The target is a DUF3846 domain-containing protein from Micromonospora, or possibly one domain of it.

Target sequence: MSGYVVVDVDGTLTHHPATPTSDLIREAVGNWWAMVHLPSGLMGWVDDDGHIKALDYNVVGSVLLMALGAGHMPYAGPVVITGWHPAVEIVELDADREHVVKAVHARVCAALACSAGGDEFADAVRETAALVRSAPRPTITVAVPGGEPS

The binder is an antibody Fv, with each chain numbered sequentially.

Starting design: VH: QVQLVQSGAEVKKPGASVKVSCRASGYGFNDLDASWVRQAPGQGLEWMGWIFESLRKTDYSQKLQGRVTMTTDTSTNTVYMELRTLQSDDTAVYYCARVRVLFRKDGIYYRIEVWGQGTTVTVSS VL: DVVMTQSPLSLPVTLGQPASISCRSSQSLSDDDGEALLNWFQQGPGQSPRRLIYKVSIRASGVPDRFSGSGSGTDFTLKISRVEAEDVGVYYCMQTSKSPSTFGGGTKVEIK

Folding the sequences together gives this model.
Amino acid sequence: MSGYVVVDVDGTLTHHPATPTSDLIREAVGNWWAMVHLPSGLMGWVDDDGHIKALDYNVVGSVLLMALGAGHMPYAGPVVITGWHPAVEIVELDADREHVVKAVHARVCAALACSAGGDEFADAVRETAALVRSAPRPTITVAVPGGEPS
Amino acid sequence: QVQLVQSGAEVKKPGASVKVSCRASGYGFNDLDASWVRQAPGQGLEWMGWIFESLRKTDYSQKLQGRVTMTTDTSTNTVYMELRTLQSDDTAVYYCARVRVLFRKDGIYYRIEVWGQGTTVTVSS
Amino acid sequence: DVVMTQSPLSLPVTLGQPASISCRSSQSLSDDDGEALLNWFQQGPGQSPRRLIYKVSIRASGVPDRFSGSGSGTDFTLKISRVEAEDVGVYYCMQTSKSPSTFGGGTKVEIK
């Protein structure tokens, strides 16, 4: 099976068996797609405007991305994961990569369902999730007519 | 927080080459996407090109095409810019800048997020 | 290539007073959705540039509230609501909407 996955802010993973077209990615993450670099023929995508839109940090999505090799930082809003090839760019997840993403997501969710126990991976997941939950939010400031910026 | 540290100042003769390094460090950093910008004495900023290591793509300004090469070394988190066949009007401060690569439905874009401290290159005979 | 024209070239200002810098492009920077990649940088004396505004109007982290950006199409403006001593330097607009990327010629802000 091929396609792409979306991890919503509540942590739910949905697999889409369709080719990840520009319209489908735009529907999931918005007009500007920030790349989240992943090894092994994967790529993550998030809304570049996530902070401006005050999107919630995606705890499960952030831990999943970091476990797959992304930079250690909080990611906001829906997380999209596709395949990646340098010559073609965005491609479908092949069956092996889809399996890996789903398996890591399941381990992340299992670790977060318990306050303790498991292995070193589960401990790292809980520690990372706590850091994401406590990460500061940028202040949103825009000029408004007749008012001060906030 | 990403920081960029560039190699030190260089003095070169016309016809020589220079290779400026730009080392990235900091928490959350995992790519080497960069642009290079130069500034001749008393002049404005001039875009030289970019290297998107994450996409294995480069783009160079037409003025510099054929004389400039941008490369990366992921083992040292370093971006390089090499300018060959130096002329006196290549005297400038050379800046590396970390970029964020962006996608839209119609193409690939970027913005500069962080600037290096600059490297002065002086070309004199 | 998109030519970016800034005005004024030199802007002497009094401390505490507002300042306004114009940046005009030779082509529309707006895409089909009306969005533009127009950025503003400030370069203090003897310093490297620093980011102020991206996507026309979004203030970068750590940039004071007195800076704001606006505009669309071919006309863009950077405003400083109350100029402070550290605001001196040269301000550049830059577009990354079209290839190749281009900078404006700069606007020198200085305290009179």

The site spans target strands bearing Trp33, Met35, Trp45, Trp84 and Glu89, loops bearing Trp32, His37, Asp48 and Asp49, and helical residues such as Arg26 and Ile52. Every structure and every verdict on binding here is computed, not measured. Each mutant is made from the incumbent, the best design so far, and compared with it.

Problem: What does heavy K57R do in CDR-H2?

Solution: The swap is predicted to be harmless, but no gain. Heavy Lys57 forms a salt bridge with target Glu89, and arginine keeps it, so either positive side chain seems to serve. The starting design remains the incumbent.

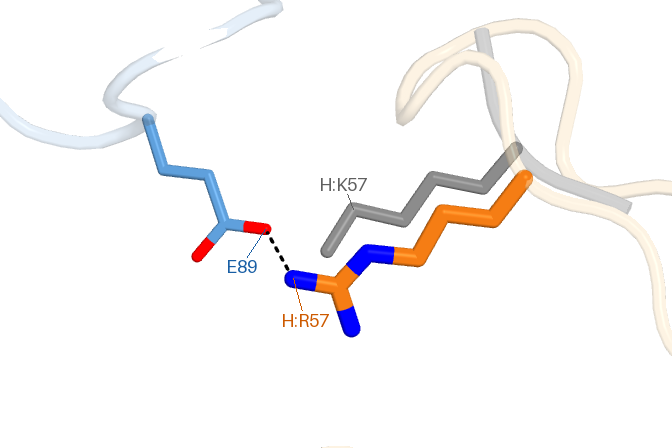
Heavy K57R beside target Glu89, with the old side chain gray, the new one orange and target residues blue. Here and below, any dashes link polar atoms that lie close in one sampled model; the discussion ignores those that don't recur across predictions.

Problem: How does heavy L55Y in CDR-H2 fare with light L37E in CDR-L1?

Solution: This mutant is a far poorer predicted binder and is dropped. Heavy Leu55 rests against target Met35 and Trp84, and light Leu37 against target Trp32. The mutant cannot be placed reliably, so its contacts are unknown. Extra bulk at the first spot or charge at the second could be responsible.

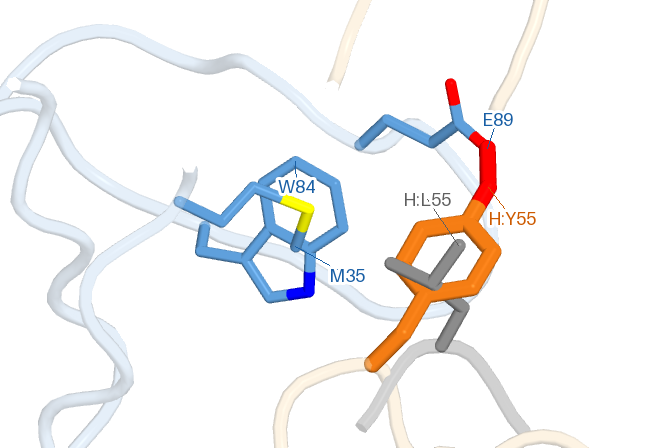
Heavy L55Y with target Met35, Trp84 and Glu89.

Problem: What follows from heavy V101I and Y109N, both in CDR-H3?

Solution: The modelled interaction gets much weaker, and the incumbent stays. Isoleucine touches target Met35 as valine does, but asparagine only grazes target Trp32, where tyrosine packs. Losing that aromatic contact is a plausible cause, though the swaps are not separated.

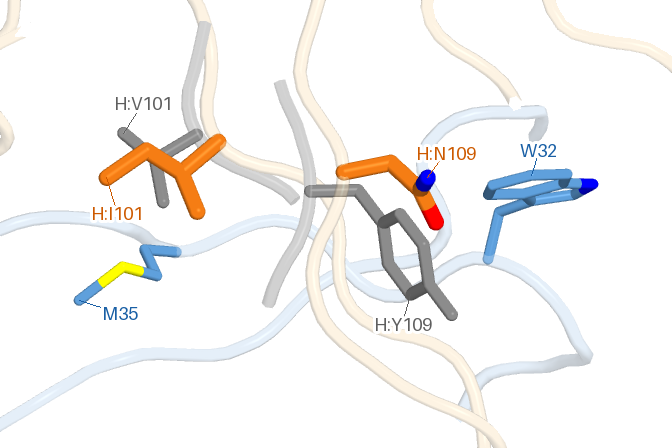
Heavy V101I and Y109N with target Trp32 and Met35.

Problem: What about light L37Q alone?

Solution: It is predicted to be very harmful and is rejected. Glutamine still lies against target Trp32, so no lost partner explains the drop. Leucine's branched, nonpolar shape may simply fit the indole ring better than a flexible amide does.

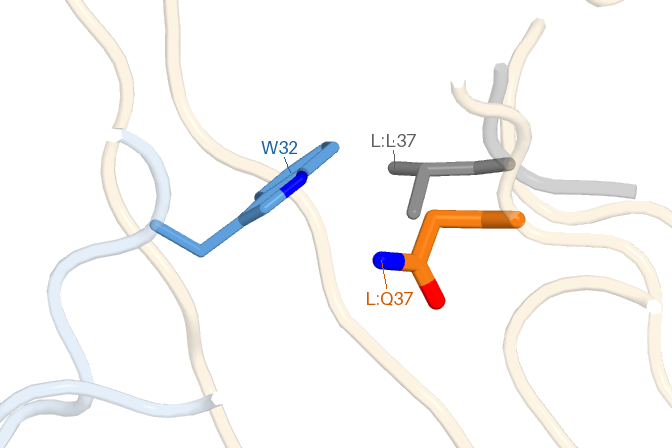
Light L37Q against target Trp32.

Problem: Suppose heavy K57L is combined with light L37F?

Solution: The result is a much poorer predicted binder, also discarded. No dependable pose emerges. Leucine cannot make lysine's salt bridge to target Glu89, and phenylalanine may be too large beside target Trp32, but either explanation is an inference.

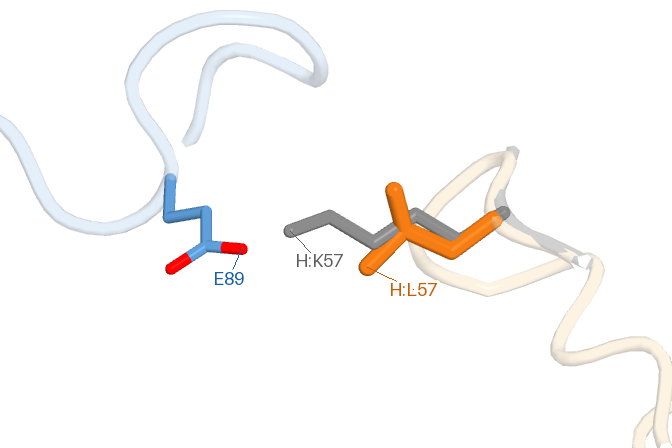
Heavy K57L near target Glu89, with the mutant laid onto the incumbent's pose.

Problem: How do heavy Y109H and R111T affect CDR-H3?

Solution: The modelled interaction gets weaker, so neither is kept. Histidine preserves tyrosine's packing with target Trp32, but threonine gives up arginine's salt bridge to target Asp48 and finds no lasting partner. The pose also moves, and heavy Asn30 loses its hydrogen bond to the target His37 backbone. The missing charge pair is a reasonable suspect.

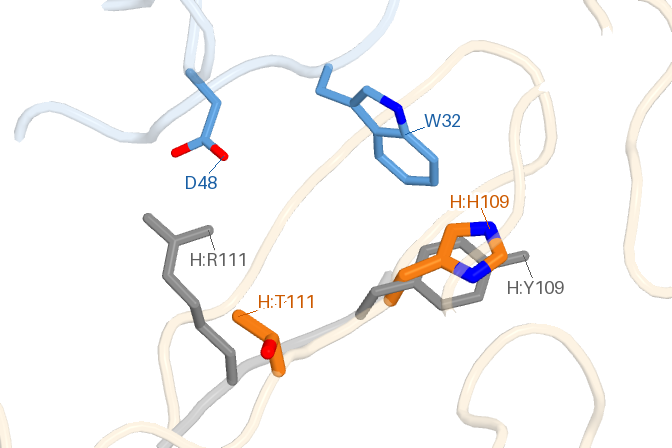
Heavy Y109H and R111T with target Trp32 and Asp48.

Problem: What happens with heavy R111S plus light E35D in CDR-L1?

Solution: Together they are predicted to be very harmful, and the incumbent stands. Serine loses the salt bridge to target Asp48. Aspartate keeps glutamate's packing and hydrogen bond with target Trp32 and no longer crowds the like-charged target Asp49, but it loses the hydrogen bond to target Asn31. Any relief from repulsion is apparently outweighed.

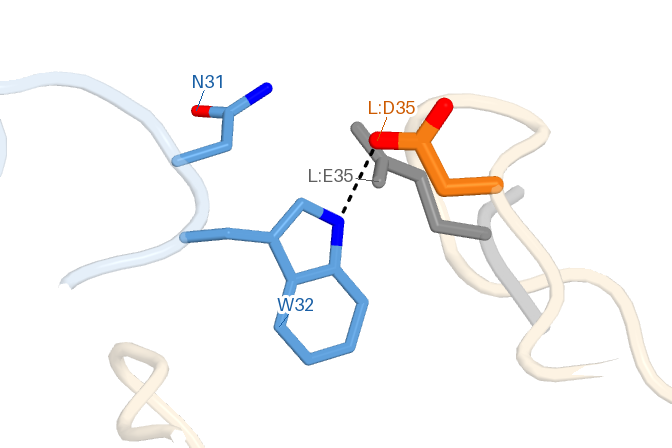
Light E35D with target Asn31 and Trp32.

Problem: Do heavy G28T in CDR-H1 and light R59M in CDR-L2 make a difference?

Solution: Predicted binding is essentially unchanged, and they are not adopted. Heavy Gly28 only brushes target Gly71 and His72, and threonine holds no contact. Methionine replaces arginine's hydrogen bond to target Thr141 with packing. Heavy Asn30 again loses its bond to target His37, so these polar contacts look dispensable.

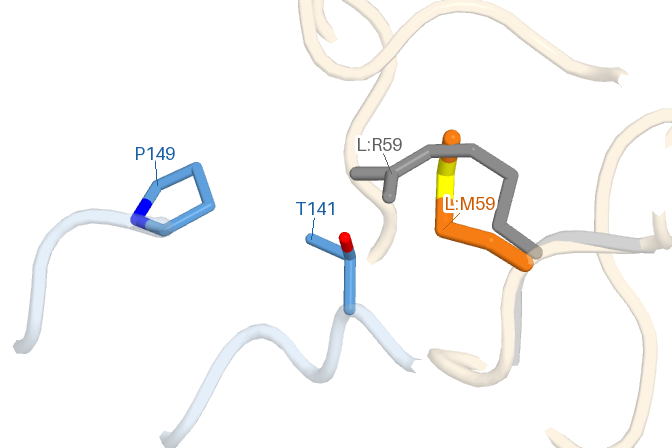
Light R59M with target Thr141 and Pro149.

Problem: What comes of heavy N30Q in CDR-H1 with heavy R104Q in CDR-H3?

Solution: The mutant is a poorer predicted binder and is set aside. Heavy Gln30 lets go of target His37 and Gly71, which asparagine touches. Heavy Gln104 keeps arginine's packing on target Trp32 and adds a hydrogen bond to target Asn31. Lost contact at one position or lost charge at the other may outweigh that new bond.

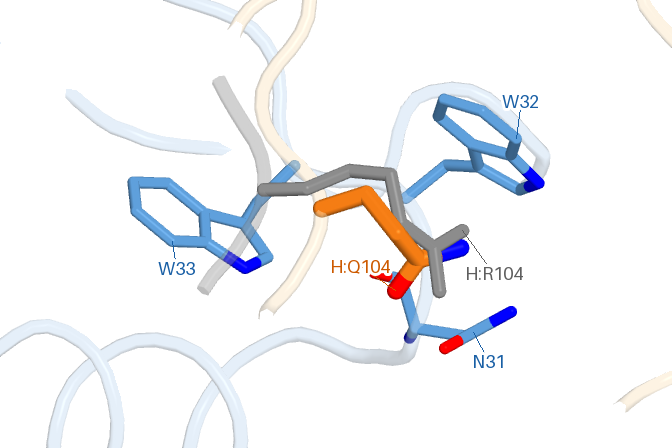
Heavy R104Q with target Asn31, Trp32 and Trp33.

Problem: Where do heavy D31T in CDR-H1 and light K55Y in CDR-L2 lead?

Solution: The modelled interaction gets far weaker, and both are rejected. Heavy Asp31 hydrogen-bonds to target His37, while light Lys55 lies along target Trp32 and pairs with Asp48 and Asp49. The mutant's placement is too uncertain to read. Tyrosine cannot balance those acids as lysine does, though the heavy swap may contribute too.

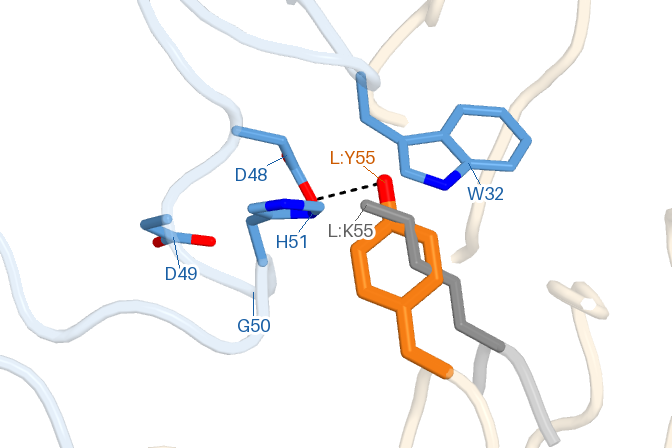
Light K55Y with target Trp32, Asp48 and Asp49.

Problem: What is the effect of heavy S54A in CDR-H2 with heavy K105G in CDR-H3?

Solution: The pair is predicted to be helpful, and this mutant becomes the incumbent. Serine hardly touches the target, whereas alanine packs against target Trp84 and hydrogen-bonds to it through the backbone. Glycine only skims target Ser22 and Trp33, but removes a positive charge close to target Arg26. Heavy Val101 also gains a backbone hydrogen bond with target Met35. Closer packing and less repulsion could both contribute.

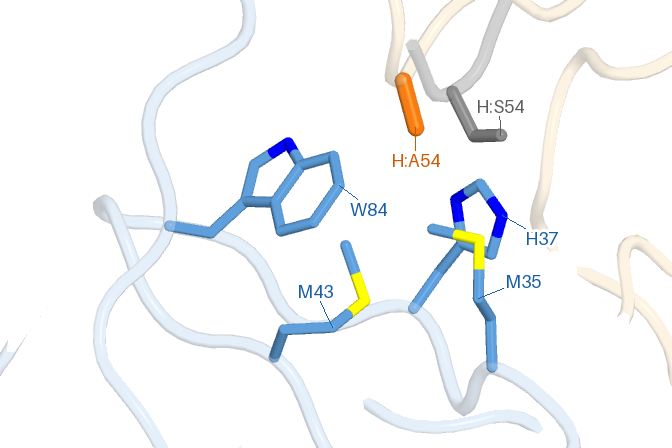
Heavy S54A with target Met35, His37, Met43 and Trp84.

Problem: How does heavy G105T compare at that same CDR-H3 position?

Solution: The modelled interaction gets stronger, and this mutant takes over as incumbent. Threonine packs against target Ser22, Arg26 and Trp33, where glycine offers almost nothing. The pose adjusts, bringing heavy Asn30 against target Ala70 and Gly71. A small neutral side chain seems to fill the space without restoring lysine's repulsion.

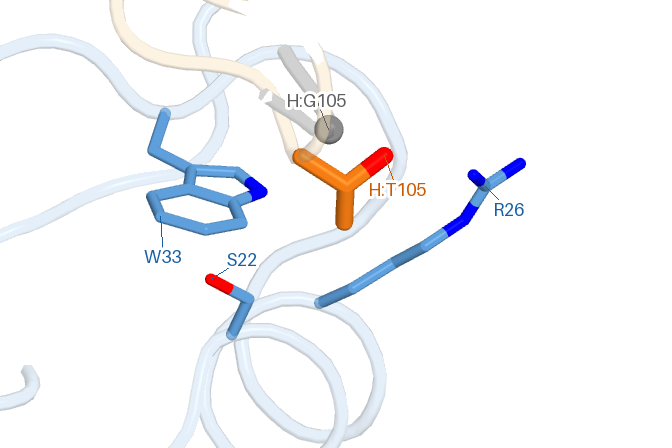
Heavy G105T with target Ser22, Arg26 and Trp33.

Problem: What do heavy F103L in CDR-H3 and light L37P do together?

Solution: They give a far poorer predicted binder and are discarded. Heavy Leu103 keeps phenylalanine's backbone hydrogen bond to target Trp33 and its packing with Trp33, Met35 and Trp45, but misses Trp84. Heavy Ala54 also stops packing there. Proline still touches target Trp32, yet may strain CDR-L1. Since light Leu37 has already proved sensitive alone, the heavy swap need not be the cause.

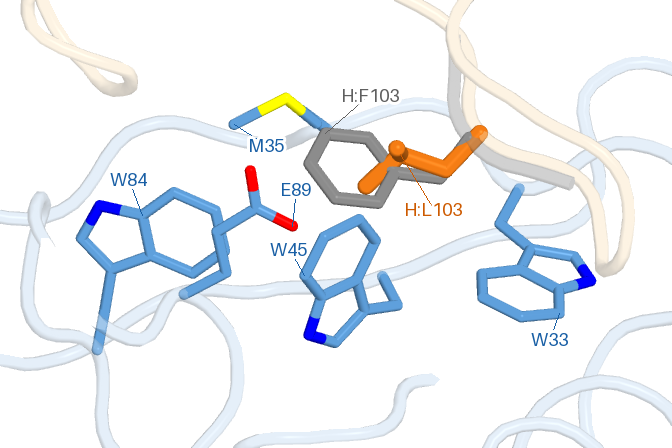
Heavy F103L with target Trp33, Met35, Trp45, Trp84 and Glu89.

Problem: And heavy F103M by itself?

Solution: This swap is predicted to be harmless, with no advantage, so phenylalanine stays. Methionine retains the backbone bond and the packing with target Trp33 and Trp45, trading Met35 and Trp84 for Glu89 and Ile90. Heavy Lys57 loses its salt bridge to target Glu89. A long hydrophobic side chain can apparently stand in for the ring, and that salt bridge looks nonessential.

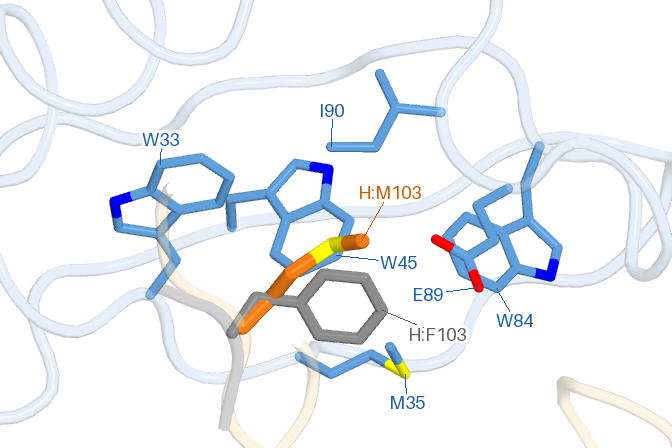
Heavy F103M with target Trp33, Met35, Trp45, Trp84, Glu89 and Ile90.

Problem: How does CDR-H1 respond to heavy F29L and D33N?

Solution: The modelled interaction stays about level, and the incumbent holds. Leucine, like phenylalanine, scarcely reaches target Gly71. Asparagine loses aspartate's hydrogen bond to target His37 and just grazes Met35. Meanwhile heavy Asn30 gains a backbone bond with target His37, and heavy Ala54 moves from target Trp84 to Met35 and His37. Gains and losses may cancel.

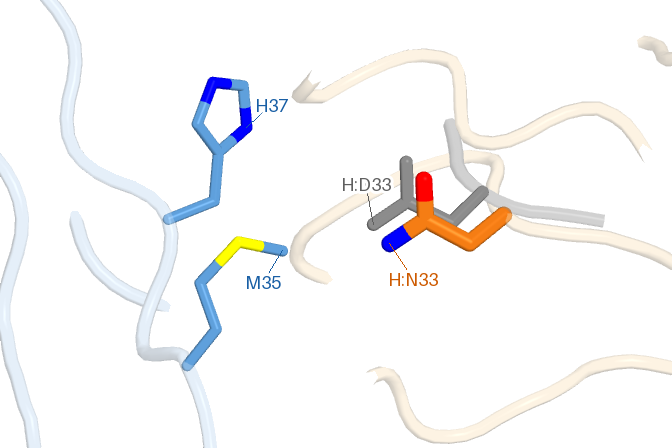
Heavy D33N with target Met35 and His37.

Problem: What results from heavy R56Y in CDR-H2 with heavy R111Y?

Solution: The pair is predicted to be very harmful and is not kept. Heavy Tyr56 lies on target Pro86 as arginine does. Heavy Tyr111 packs on and hydrogen-bonds to target Asp48, but the salt bridge is gone, as is some packing by heavy Asn30 and Ala54. Every mutant lacking heavy Arg111 fares worse, suggesting its charge matters, although each carries another swap.

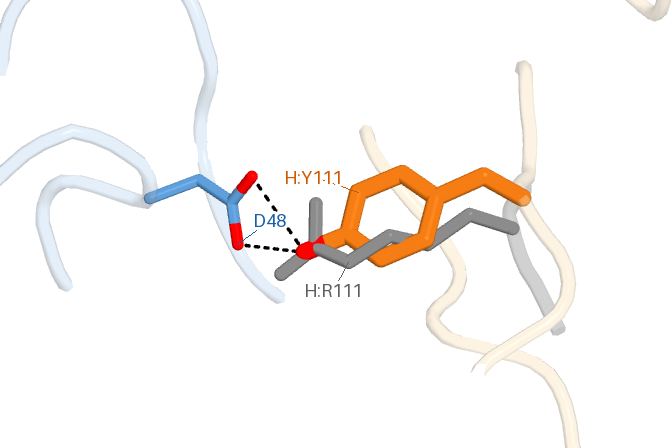
Heavy R111Y beside target Asp48.

Problem: What about light Y54D in the framework with light I58N in CDR-L2?

Solution: This mutant is a better predicted binder and becomes the incumbent. Aspartate gives up tyrosine's hydrogen bond to target His51 and makes no stable contact. Asparagine keeps isoleucine's packing on target Ile52 while adding a hydrogen bond to Asp49. Heavy Phe103 also gains packing on target Ile90, and heavy Arg111 on target Asp48. An amide plausibly suits this acidic edge, but neither swap is tested alone.

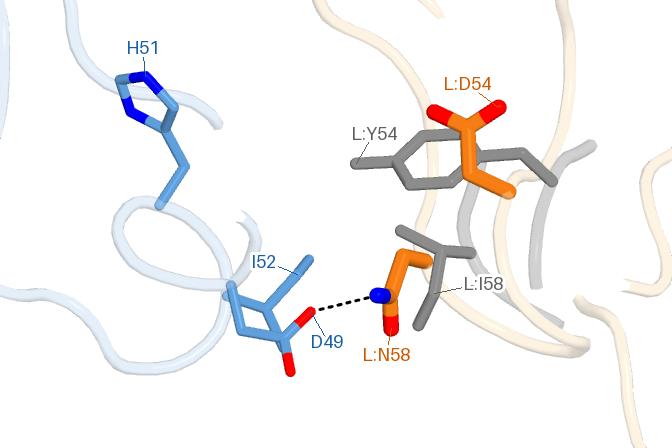
Light I58N and Y54D with target Asp49, His51 and Ile52.

That mutant is the best overall, a far better predicted binder than the start, with a confidently modelled interface. It carries heavy S54A and K105T (by way of glycine), and light Y54D and I58N.

Final design: VH: QVQLVQSGAEVKKPGASVKVSCRASGYGFNDLDASWVRQAPGQGLEWMGWIFEALRKTDYSQKLQGRVTMTTDTSTNTVYMELRTLQSDDTAVYYCARVRVLFRTDGIYYRIEVWGQGTTVTVSS VL: DVVMTQSPLSLPVTLGQPASISCRSSQSLSDDDGEALLNWFQQGPGQSPRRLIDKVSNRASGVPDRFSGSGSGTDFTLKISRVEAEDVGVYYCMQTSKSPSTFGGGTKVEIK

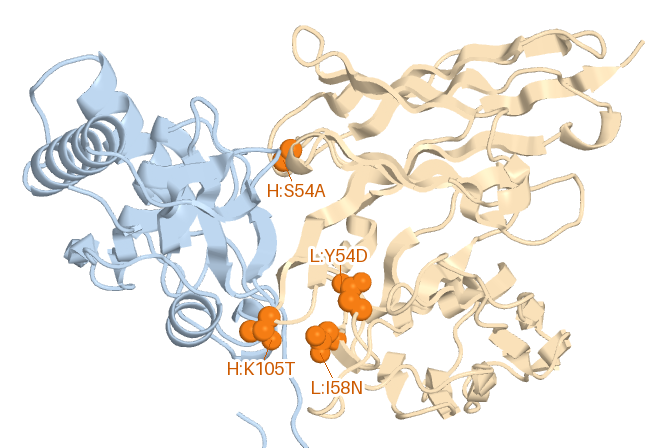
The final complex, with the target pale blue, the binder pale orange and side chains that differ from the start as orange spheres.

What does this target want from a binder? The predictions favor CDR-H3 backbone bonds from heavy Val101 and Phe103 to the target strand at Met35 and Trp33, with a large hydrophobic side chain, phenylalanine or methionine, at heavy 103. Around target Trp32 they favor leucine at light 37 and, less certainly, a ring at heavy 109. Target Asp48 and Asp49 appear best met by positive heavy Arg111 and light Lys55, with light Asn58 donating a hydrogen bond. Beside target Arg26, a small neutral threonine is preferred at heavy 105, and alanine at heavy 54 seems to suit target Trp84.

Heavy 28, 29 and 33 and light 59 appear more forgiving, and heavy 57 accepts lysine or arginine. The predictions argue against replacing light Leu37 and, on evidence from paired swaps, against removing the positive charges facing the acidic loop or placing one beside target Arg26.